# Antibody Fv variants against the phage tail tube protein GTA-gp10

The target was the phage tail tube protein GTA-gp10: MSAQVAGGGSATKSPNPHRGETALVIDGTTRTLRPTFTALVAAEEELGPLFALVERAGSGQLRLTEMVALFWHCIENRDGLTREMVGNAVSERGLAAATKPLRALLAAILQGK

The starting Fv, numbered sequentially along each chain, was: VH: QVQLVQSGAEVKKPGSSVKVSCKASGGTFSDYSISWVRQAPGQGLEWMGWIIVEVDLTNYAQKFQGRVIITADESSNTAYMELNSLKSEDTAVYYCAKLNVVQSPSDPRYGVFVMDIWGQGTMVTVSS VL: DIVLTQTPLSLPVSLGDQASISCRSSQSVLDSGGNNRLHWYLQKPGQSPKLLIYKASNRASGVPDRFSGSGSGTDFTLKISRVEAEDLGVYFCSQGSPKGKYTFGAGTKLELK

Backbone model:
Amino acid sequence: MSAQVAGGGSATKSPNPHRGETALVIDGTTRTLRPTFTALVAAEEELGPLFALVERAGSGQLRLTEMVALFWHCIENRDGLTREMVGNAVSERGLAAATKPLRALLAAILQGK
Amino acid sequence: QVQLVQSGAEVKKPGSSVKVSCKASGGTFSDYSISWVRQAPGQGLEWMGWIIVEVDLTNYAQKFQGRVIITADESSNTAYMELNSLKSEDTAVYYCAKLNVVQSPSDPRYGVFVMDIWGQGTMVTVSS
Amino acid sequence: DIVLTQTPLSLPVSLGDQASISCRSSQSVLDSGGNNRLHWYLQKPGQSPKLLIYKASNRASGVPDRFSGSGSGTDFTLKISRVEAEDLGVYFCSQGSPKGKYTFGAGTKLELK
Repeated sequence: MSAQVAGGGSATKSPNPHRGETALVIDGTTRTLRPTFTALVAAEEELGPLFALVERAGSGQLRLTEMVALFWHCIENRDGLTREMVGNAVSERGLAAATKPLRALLAAILQGK
Repeated sequence: QVQLVQSGAEVKKPGSSVKVSCKASGGTFSDYSISWVRQAPGQGLEWMGWIIVEVDLTNYAQKFQGRVIITADESSNTAYMELNSLKSEDTAVYYCAKLNVVQSPSDPRYGVFVMDIWGQGTMVTVSS
Repeated sequence: DIVLTQTPLSLPVSLGDQASISCRSSQSVLDSGGNNRLHWYLQKPGQSPKLLIYKASNRASGVPDRFSGSGSGTDFTLKISRVEAEDLGVYFCSQGSPKGKYTFGAGTKLELK
């Protein structure tokens, strides 16, 4: 647990960890990550087989751009976001802030649909 | 060069638990994934599960789901496999193995896990 | 789980013979990137298993070229063109399915007649 929606947004809900949902803070705004079927298909089209991505993560071979792409495809609401903003949030906040969201997305890939 | 050294042989009673350790040296332990495989006397290999150390993500064989717990301790570069509710058929040599991604140079996105470095094995005997 | 069926379970040979070992998978092990997630291991007497062939046909480092793997999807073959004494032991095929769950065949014992 730990991810939550801060302030303002009227329709935004807290991530549901039972659905593999988690959150990433980008420019002070909490963005929900939802590894939906549609999101994972889009991710696979860009990144190649998603299980191979899990294996690269498990061998220390996951590149920053690949992690950012996975987050990008799984962000529920991308209004006003760019890939660069996602990349900056990960690199500037440190790996600890990205590890928990990454674990959640990799777990969702292992579980499949 | 990567090496995996496992804890010593154990004799256990039915109903008890065992926790086998696998200490890694050489390389960066947080980048490792560790797989556990057992082999009953005179029998074949049976995969139990693996852990991706950096993200603490486990994947277990269905047969062992609910009985096996695989963990890693980055401070000691050691992975552990705990098997609960032991039965006589759990008598086996238990191996840890480091997973690595191998791929052709032309396919960086299409590598696969293989078990390329193996520990020496730990004999666990379950008898009353 | 994907079941791997190896034949034969025991293969008596004379040194210098050609040997052929079959592995049949209950489901295709071909991933969406076209990789056969099927590997071969050799366990010599009293030793831990060692990787021999990965992705159906690729020799691991240090493996002599008398070993070759072939096949795709569900049917795979390991061949040894000329058996040497150091080749004796038990050969296991292994697969890591798209969901990362591994299974092994029962093994084929290559032994002298």

All structures and effects on binding below are a model's estimates, presumably reasonable but not measured.

## Around target residues 51 to 61

Step 1 made heavy-chain D31N, and the predicted consequence for binding was a gain. Both side chains rested against target G60, while heavy-chain R109 acquired a contact with target L47. Removing a negative charge may have helped, although the local contacts did not show why. This variant became the reference, the best design so far and the basis for further edits.

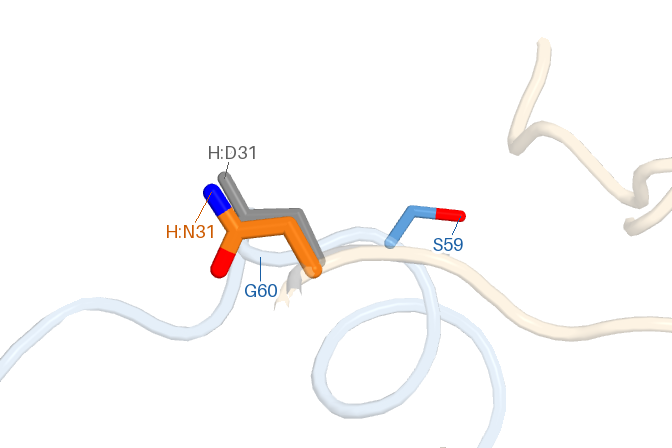
Heavy-chain D31N beside target S59 and G60, with the old side chain gray, the new one orange and target residues blue. The close-ups each come from a single predicted structure, whose polar contacts are dashed; the text counts only contacts that most of the models share.

In step 2, predicted binding by the heavy-chain G111W variant trailed far behind the reference. The glycine had only grazed target A52 and E55, and with tryptophan the complex could not be modelled reliably. A broad, rigid ring probably did not fit beside this helix, and glycine stayed.

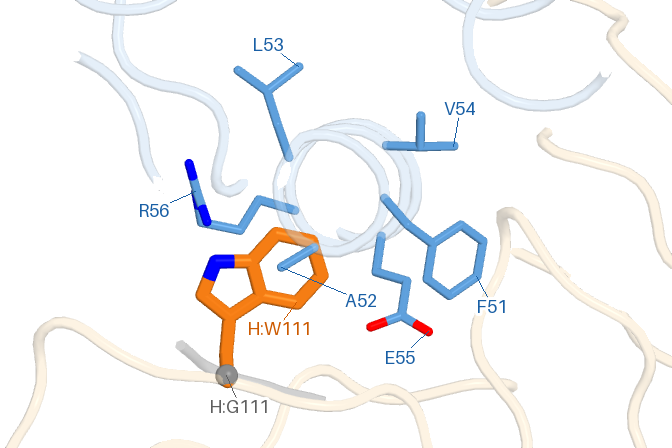
Heavy-chain G111W laid onto the earlier pose, with target F51 through R56.

Step 3 combined heavy-chain L57F and F113K with light-chain R37V and G100M, and the interface was predicted to be much worse. In the reference, heavy-chain L57 lay against target L106, A107 and L110, and heavy-chain F113 against target E55 and G58. Light-chain R37 formed a salt bridge with target E55, and light-chain G100 skimmed target F51. Lost packing and charge pairing were plausible causes, but the discarded variant gave no dependable structure, and no single edit could be blamed.

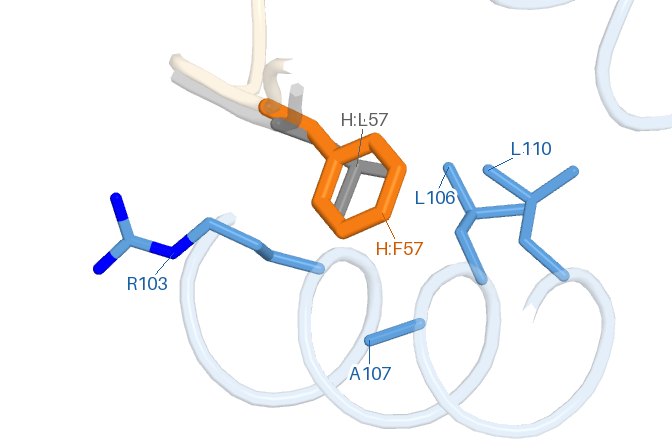
Heavy-chain L57F with target R103, L106, A107 and L110.

Step 4 examined heavy-chain V101E with light-chain Y102V. Modelled binding was greatly diminished. Heavy-chain V101 had nestled among target E55, R56, S59 and Q61, and light-chain Y102 had hydrogen-bonded to target E55. The new pose was uncertain, but placing an acid beside that glutamate while removing one of its partners could have been costly. Neither edit was kept.

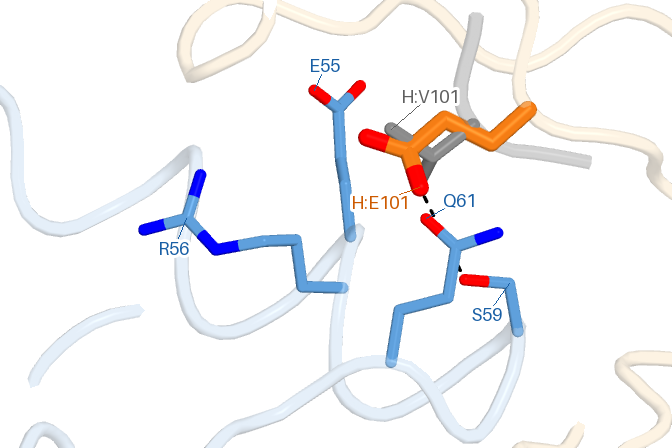
Heavy-chain V101E with target E55, R56, S59 and Q61.

With heavy-chain N100S and light-chain Y102K in step 5, binding was expected to be poorer. Heavy-chain residue 100 made only glancing contact in either form. The lysine lost the tyrosine's hydrogen bond and hardly reached target E55, suggesting that an opposite charge offered little without suitable geometry. The reference stood.

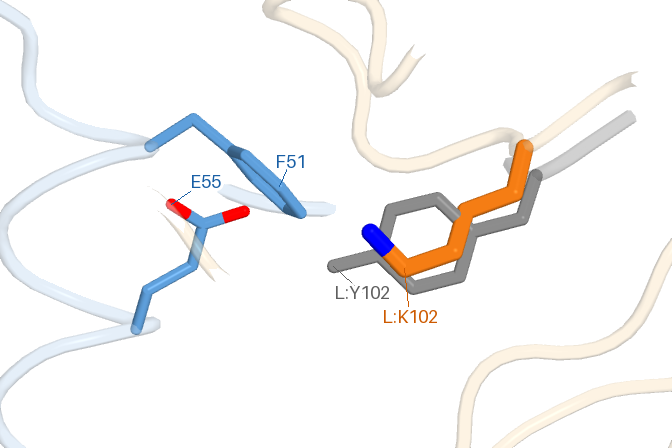
Light-chain Y102K with target F51 and E55.

Step 6 introduced heavy-chain D56G, Q103P and F113M with light-chain K101P, which the model estimated to weaken binding. Hydrogen bonds from heavy-chain Q103 to target Q61 and from light-chain Y102 to target E55 disappeared, perhaps with nothing to compensate. The methionine preserved the phenylalanine's contacts, heavy-chain residue 56 still brushed target R103, and light-chain residue 101 had no lasting contact either way. The set was dropped.

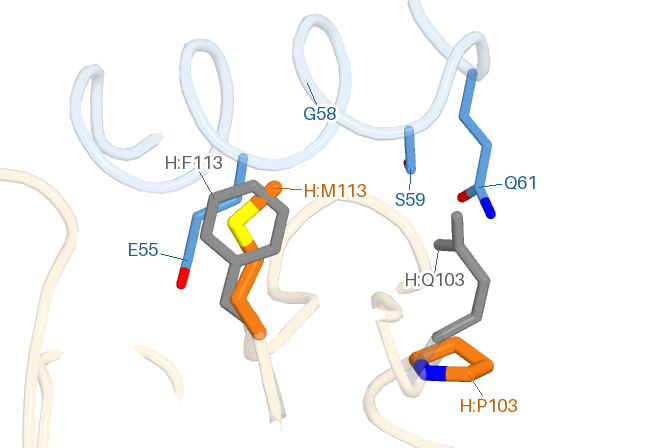
Heavy-chain F113M and Q103P with target E55, G58, S59 and Q61.

Step 7 made heavy-chain S33D, I52D and Y110L with light-chain G96D, and the computed consequence was a large loss. Heavy-chain S33 had hydrogen-bonded to the backbone of target G58, which heavy-chain I52 also contacted. Heavy-chain Y110 had leaned on target P49, and light-chain G96 had grazed target F51. No trustworthy pose emerged, possibly because three new carboxylates were costly to bury against uncharged surfaces. None of the edits was retained.

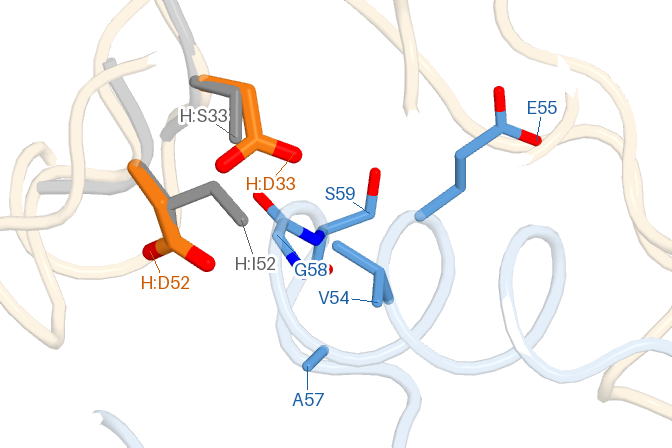
Heavy-chain S33D and I52D laid onto the earlier pose, with target V54, E55, A57, G58 and S59.

## Heavy-chain CDR3 and light-chain CDR1

In step 8, the variant with heavy-chain Y110S and F113W surpassed the reference in predicted binding. The serine gave up the contact with target P49. Tryptophan kept the backbone hydrogen bond to target E55, met target F51, and added hydrogen bonds to target S59 and the E55 backbone. Unlike phenylalanine, tryptophan has a ring NH, which may have suited this partly polar site.

Hydrogen bonds from heavy-chain Q103 and R109 and light-chain Y102 to target Q61, R56 and E55, respectively, were lost. Both edits entered the reference, their separate contributions unresolved.

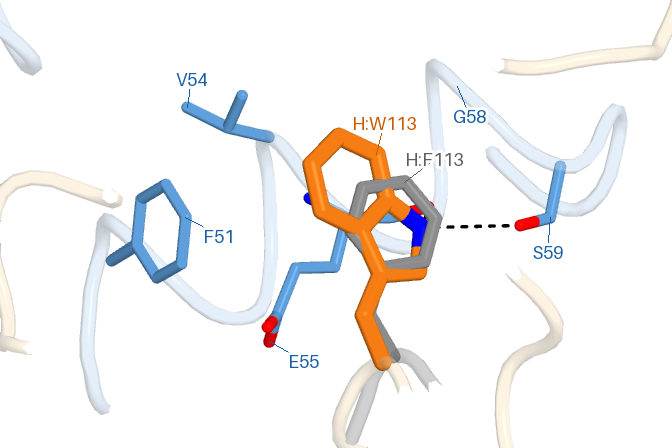
Heavy-chain F113W with target F51, V54, E55, G58 and S59.

Step 9 combined heavy-chain E54S and G111S with light-chain S32D and K101P, and the interface was predicted to be better. Light-chain S32 had scarcely reached the target, whereas aspartate settled against target P49 and formed a salt bridge with target K113, despite the like charge of target E44 nearby. Heavy-chain residue 54 left target L95, heavy-chain residue 111 remained marginal, and light-chain P101 made no persistent contact.

Elsewhere, light-chain S97 and P98 gained contacts with target F51 and L110, respectively, and heavy-chain L57 exchanged target L110 for R103. The salt bridge and added packing may both have contributed. All four edits were carried forward.

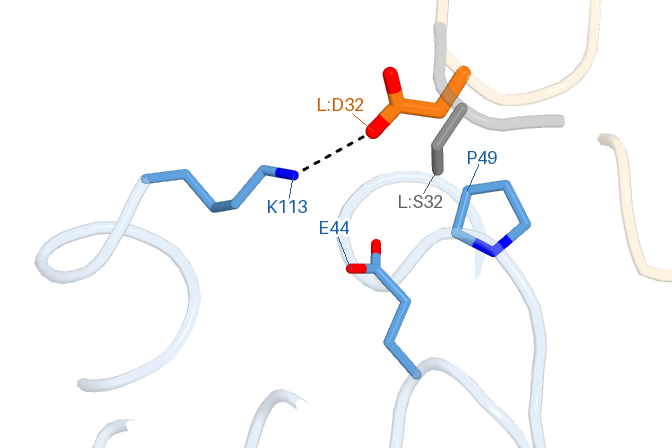
Light-chain S32D with target E44, P49 and K113.

## The target backbone from E55 to G60

Step 10 examined heavy-chain S33Q. Predicted binding was diminished. Serine's hydrogen bonds to target G58 gave way to bonds with the backbone of target E55 and A57, while heavy-chain N31, I52 and V55 lost contacts with target G60, G58 and L102, respectively. The longer side chain apparently disturbed a close fit, so serine stayed.

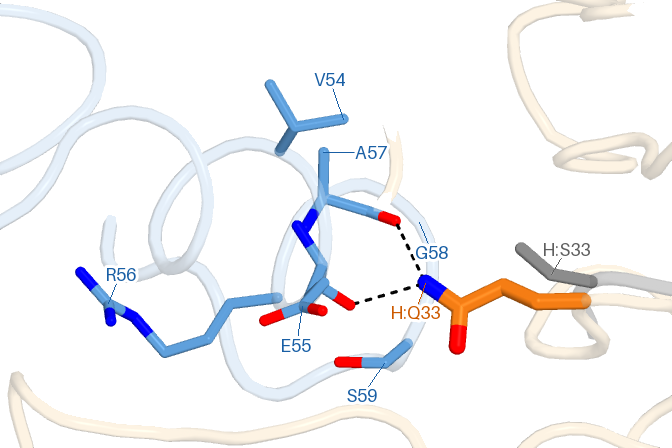
Heavy-chain S33Q with target V54 through S59.

With heavy-chain W113M in step 11, binding was expected to be poorer. Methionine retained packing and the main-chain hydrogen bond to target E55, but lost tryptophan's bonds to target S59 and the E55 backbone. Light-chain P98 and K99 also lost contacts. This isolated edit supported the inference that a large ring able to donate a hydrogen bond suited the site. Tryptophan was retained.

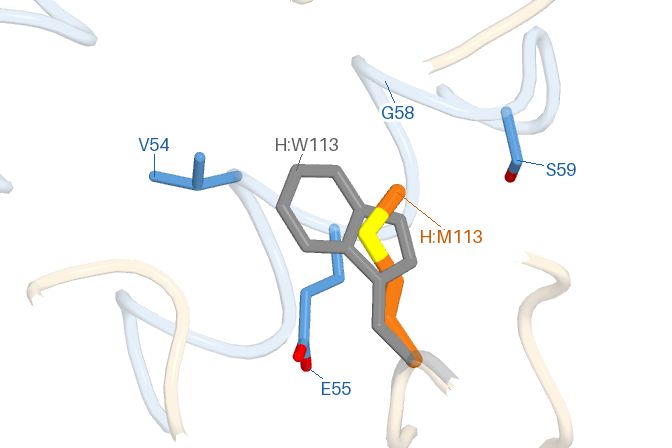
Heavy-chain W113M with target V54, E55, G58 and S59.

For heavy-chain N31M and L99F in step 12, the model estimated essentially no change in binding. Methionine lay against target G60 as asparagine had, and heavy-chain residue 99 still only skimmed target S59. The added hydrophobic bulk seemingly found nothing new to cover, and the reference stood.

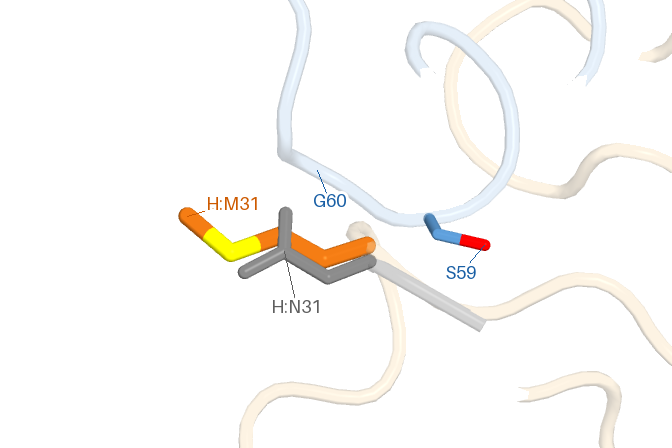
Heavy-chain N31M with target S59 and G60.

## Heavy-chain CDR3 and its neighboring loops

Step 13 made heavy-chain V112K, and the predicted consequence was a loss. Valine had lightly touched target E55, whereas lysine found no stable partner and the pose shifted. Heavy-chain CDR2 gained contacts with target A57, but heavy-chain S33 lost its main-chain bond to target G58, and heavy-chain V55 lost its packing on target T99 and its bond to target R103. Valine, which was kept, may have helped position the loops.

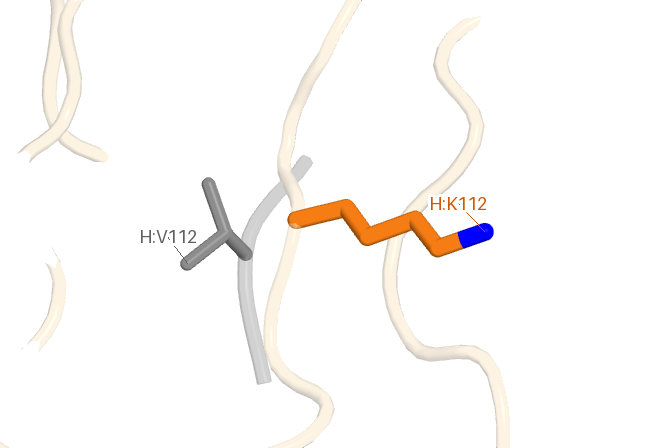
Heavy-chain V112K, with the old binder laid onto the new pose.

In step 14, modelled binding by the heavy-chain S111R variant resembled that of the reference. Serine had brushed target A52, E55 and R56, while the flexible arginine reached target Q61 with a hydrogen bond. Contacts lost elsewhere, with target L47, F51 and K113, may have offset that bond. The edit was not adopted.

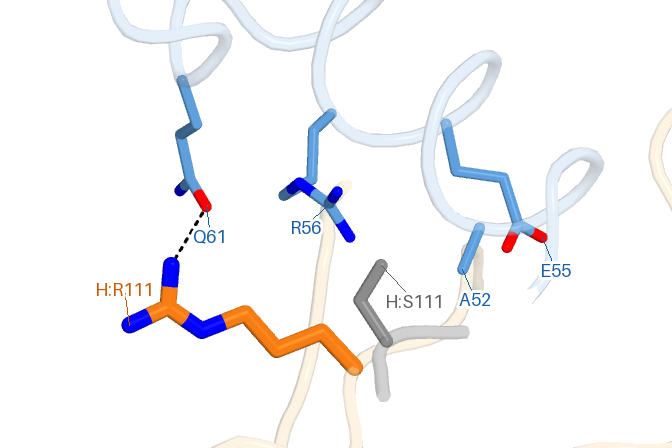
Heavy-chain S111R with target A52, E55, R56 and Q61.

Step 15 paired heavy-chain S33T and W50Y, and the interface was predicted to be about equal to the reference. Threonine, another small hydroxyl residue, preserved the bonds to target G58. Tyrosine touched target L110 less than tryptophan had, while heavy-chain W113 gained contact with target G58. The reference was unchanged.

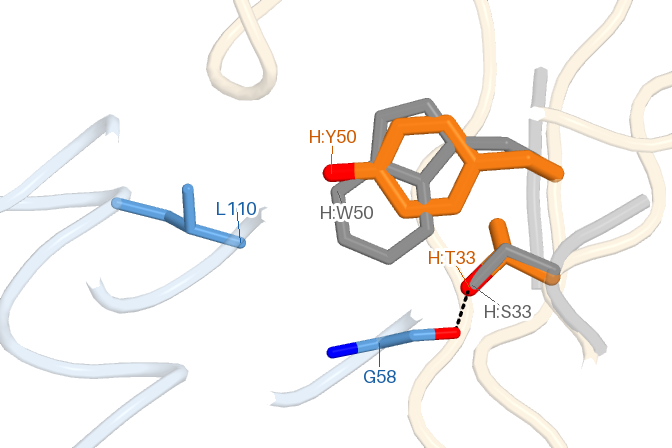
Heavy-chain S33T and W50Y with target G58 and L110.

Step 16 examined heavy-chain R109K. Computed binding was practically unaffected. Lysine lost arginine's hydrogen bond to the target E46 backbone and its contact with target L47, suggesting that these contributed little. Arginine stayed.

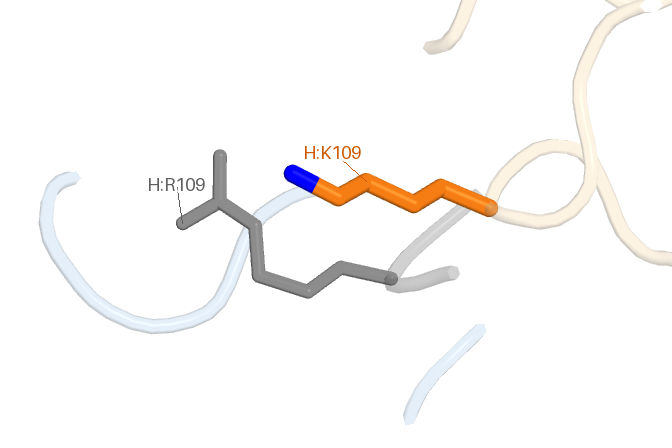
Heavy-chain R109K, with the old binder laid onto the new pose.

## The whole interface

The best design came from step 9 and was predicted to bind far better than the start. It carried heavy-chain D31N, E54S, Y110S, G111S and F113W with light-chain S32D and K101P.

Its sequence was: VH: QVQLVQSGAEVKKPGSSVKVSCKASGGTFSNYSISWVRQAPGQGLEWMGWIIVSVDLTNYAQKFQGRVIITADESSNTAYMELNSLKSEDTAVYYCAKLNVVQSPSDPRSSVWVMDIWGQGTMVTVSS VL: DIVLTQTPLSLPVSLGDQASISCRSSQSVLDDGGNNRLHWYLQKPGQSPKLLIYKASNRASGVPDRFSGSGSGTDFTLKISRVEAEDLGVYFCSQGSPKGPYTFGAGTKLELK

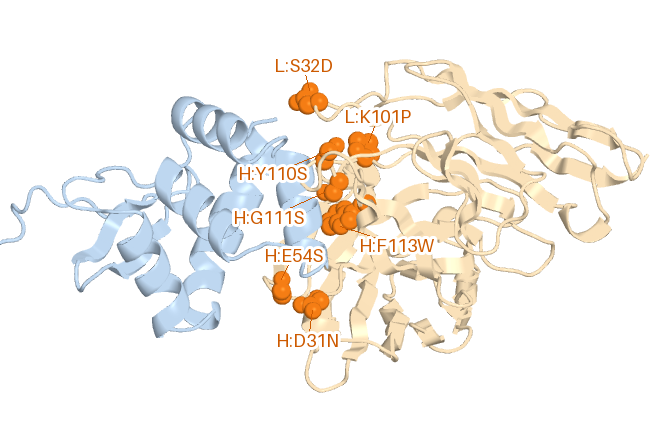
The final complex, with the target pale blue, the binder pale orange and side chains differing from the start as orange spheres.

The predictions favored a close fit around target E55, G58 and S59, with tryptophan at heavy-chain 113, a small hydroxyl residue at heavy-chain 33 and an uncharged residue at heavy-chain 31. Nonpolar heavy-chain I52 and V101 and positively charged light-chain R37 completed this patch, although they were edited only in combinations. Hydrophobic heavy-chain W50, V55 and L57 covered the target helix from T99 to L110, while light-chain residues 97 to 99 met target F51 and acidic light-chain D32 paired with target K113.

The predictions disfavored tryptophan at heavy-chain 111, lysine at heavy-chain 112, methionine at heavy-chain 113 and glutamine at heavy-chain 33. They also disfavored combinations that placed acids against target E55 or G58, or that removed the salt bridge to target E55.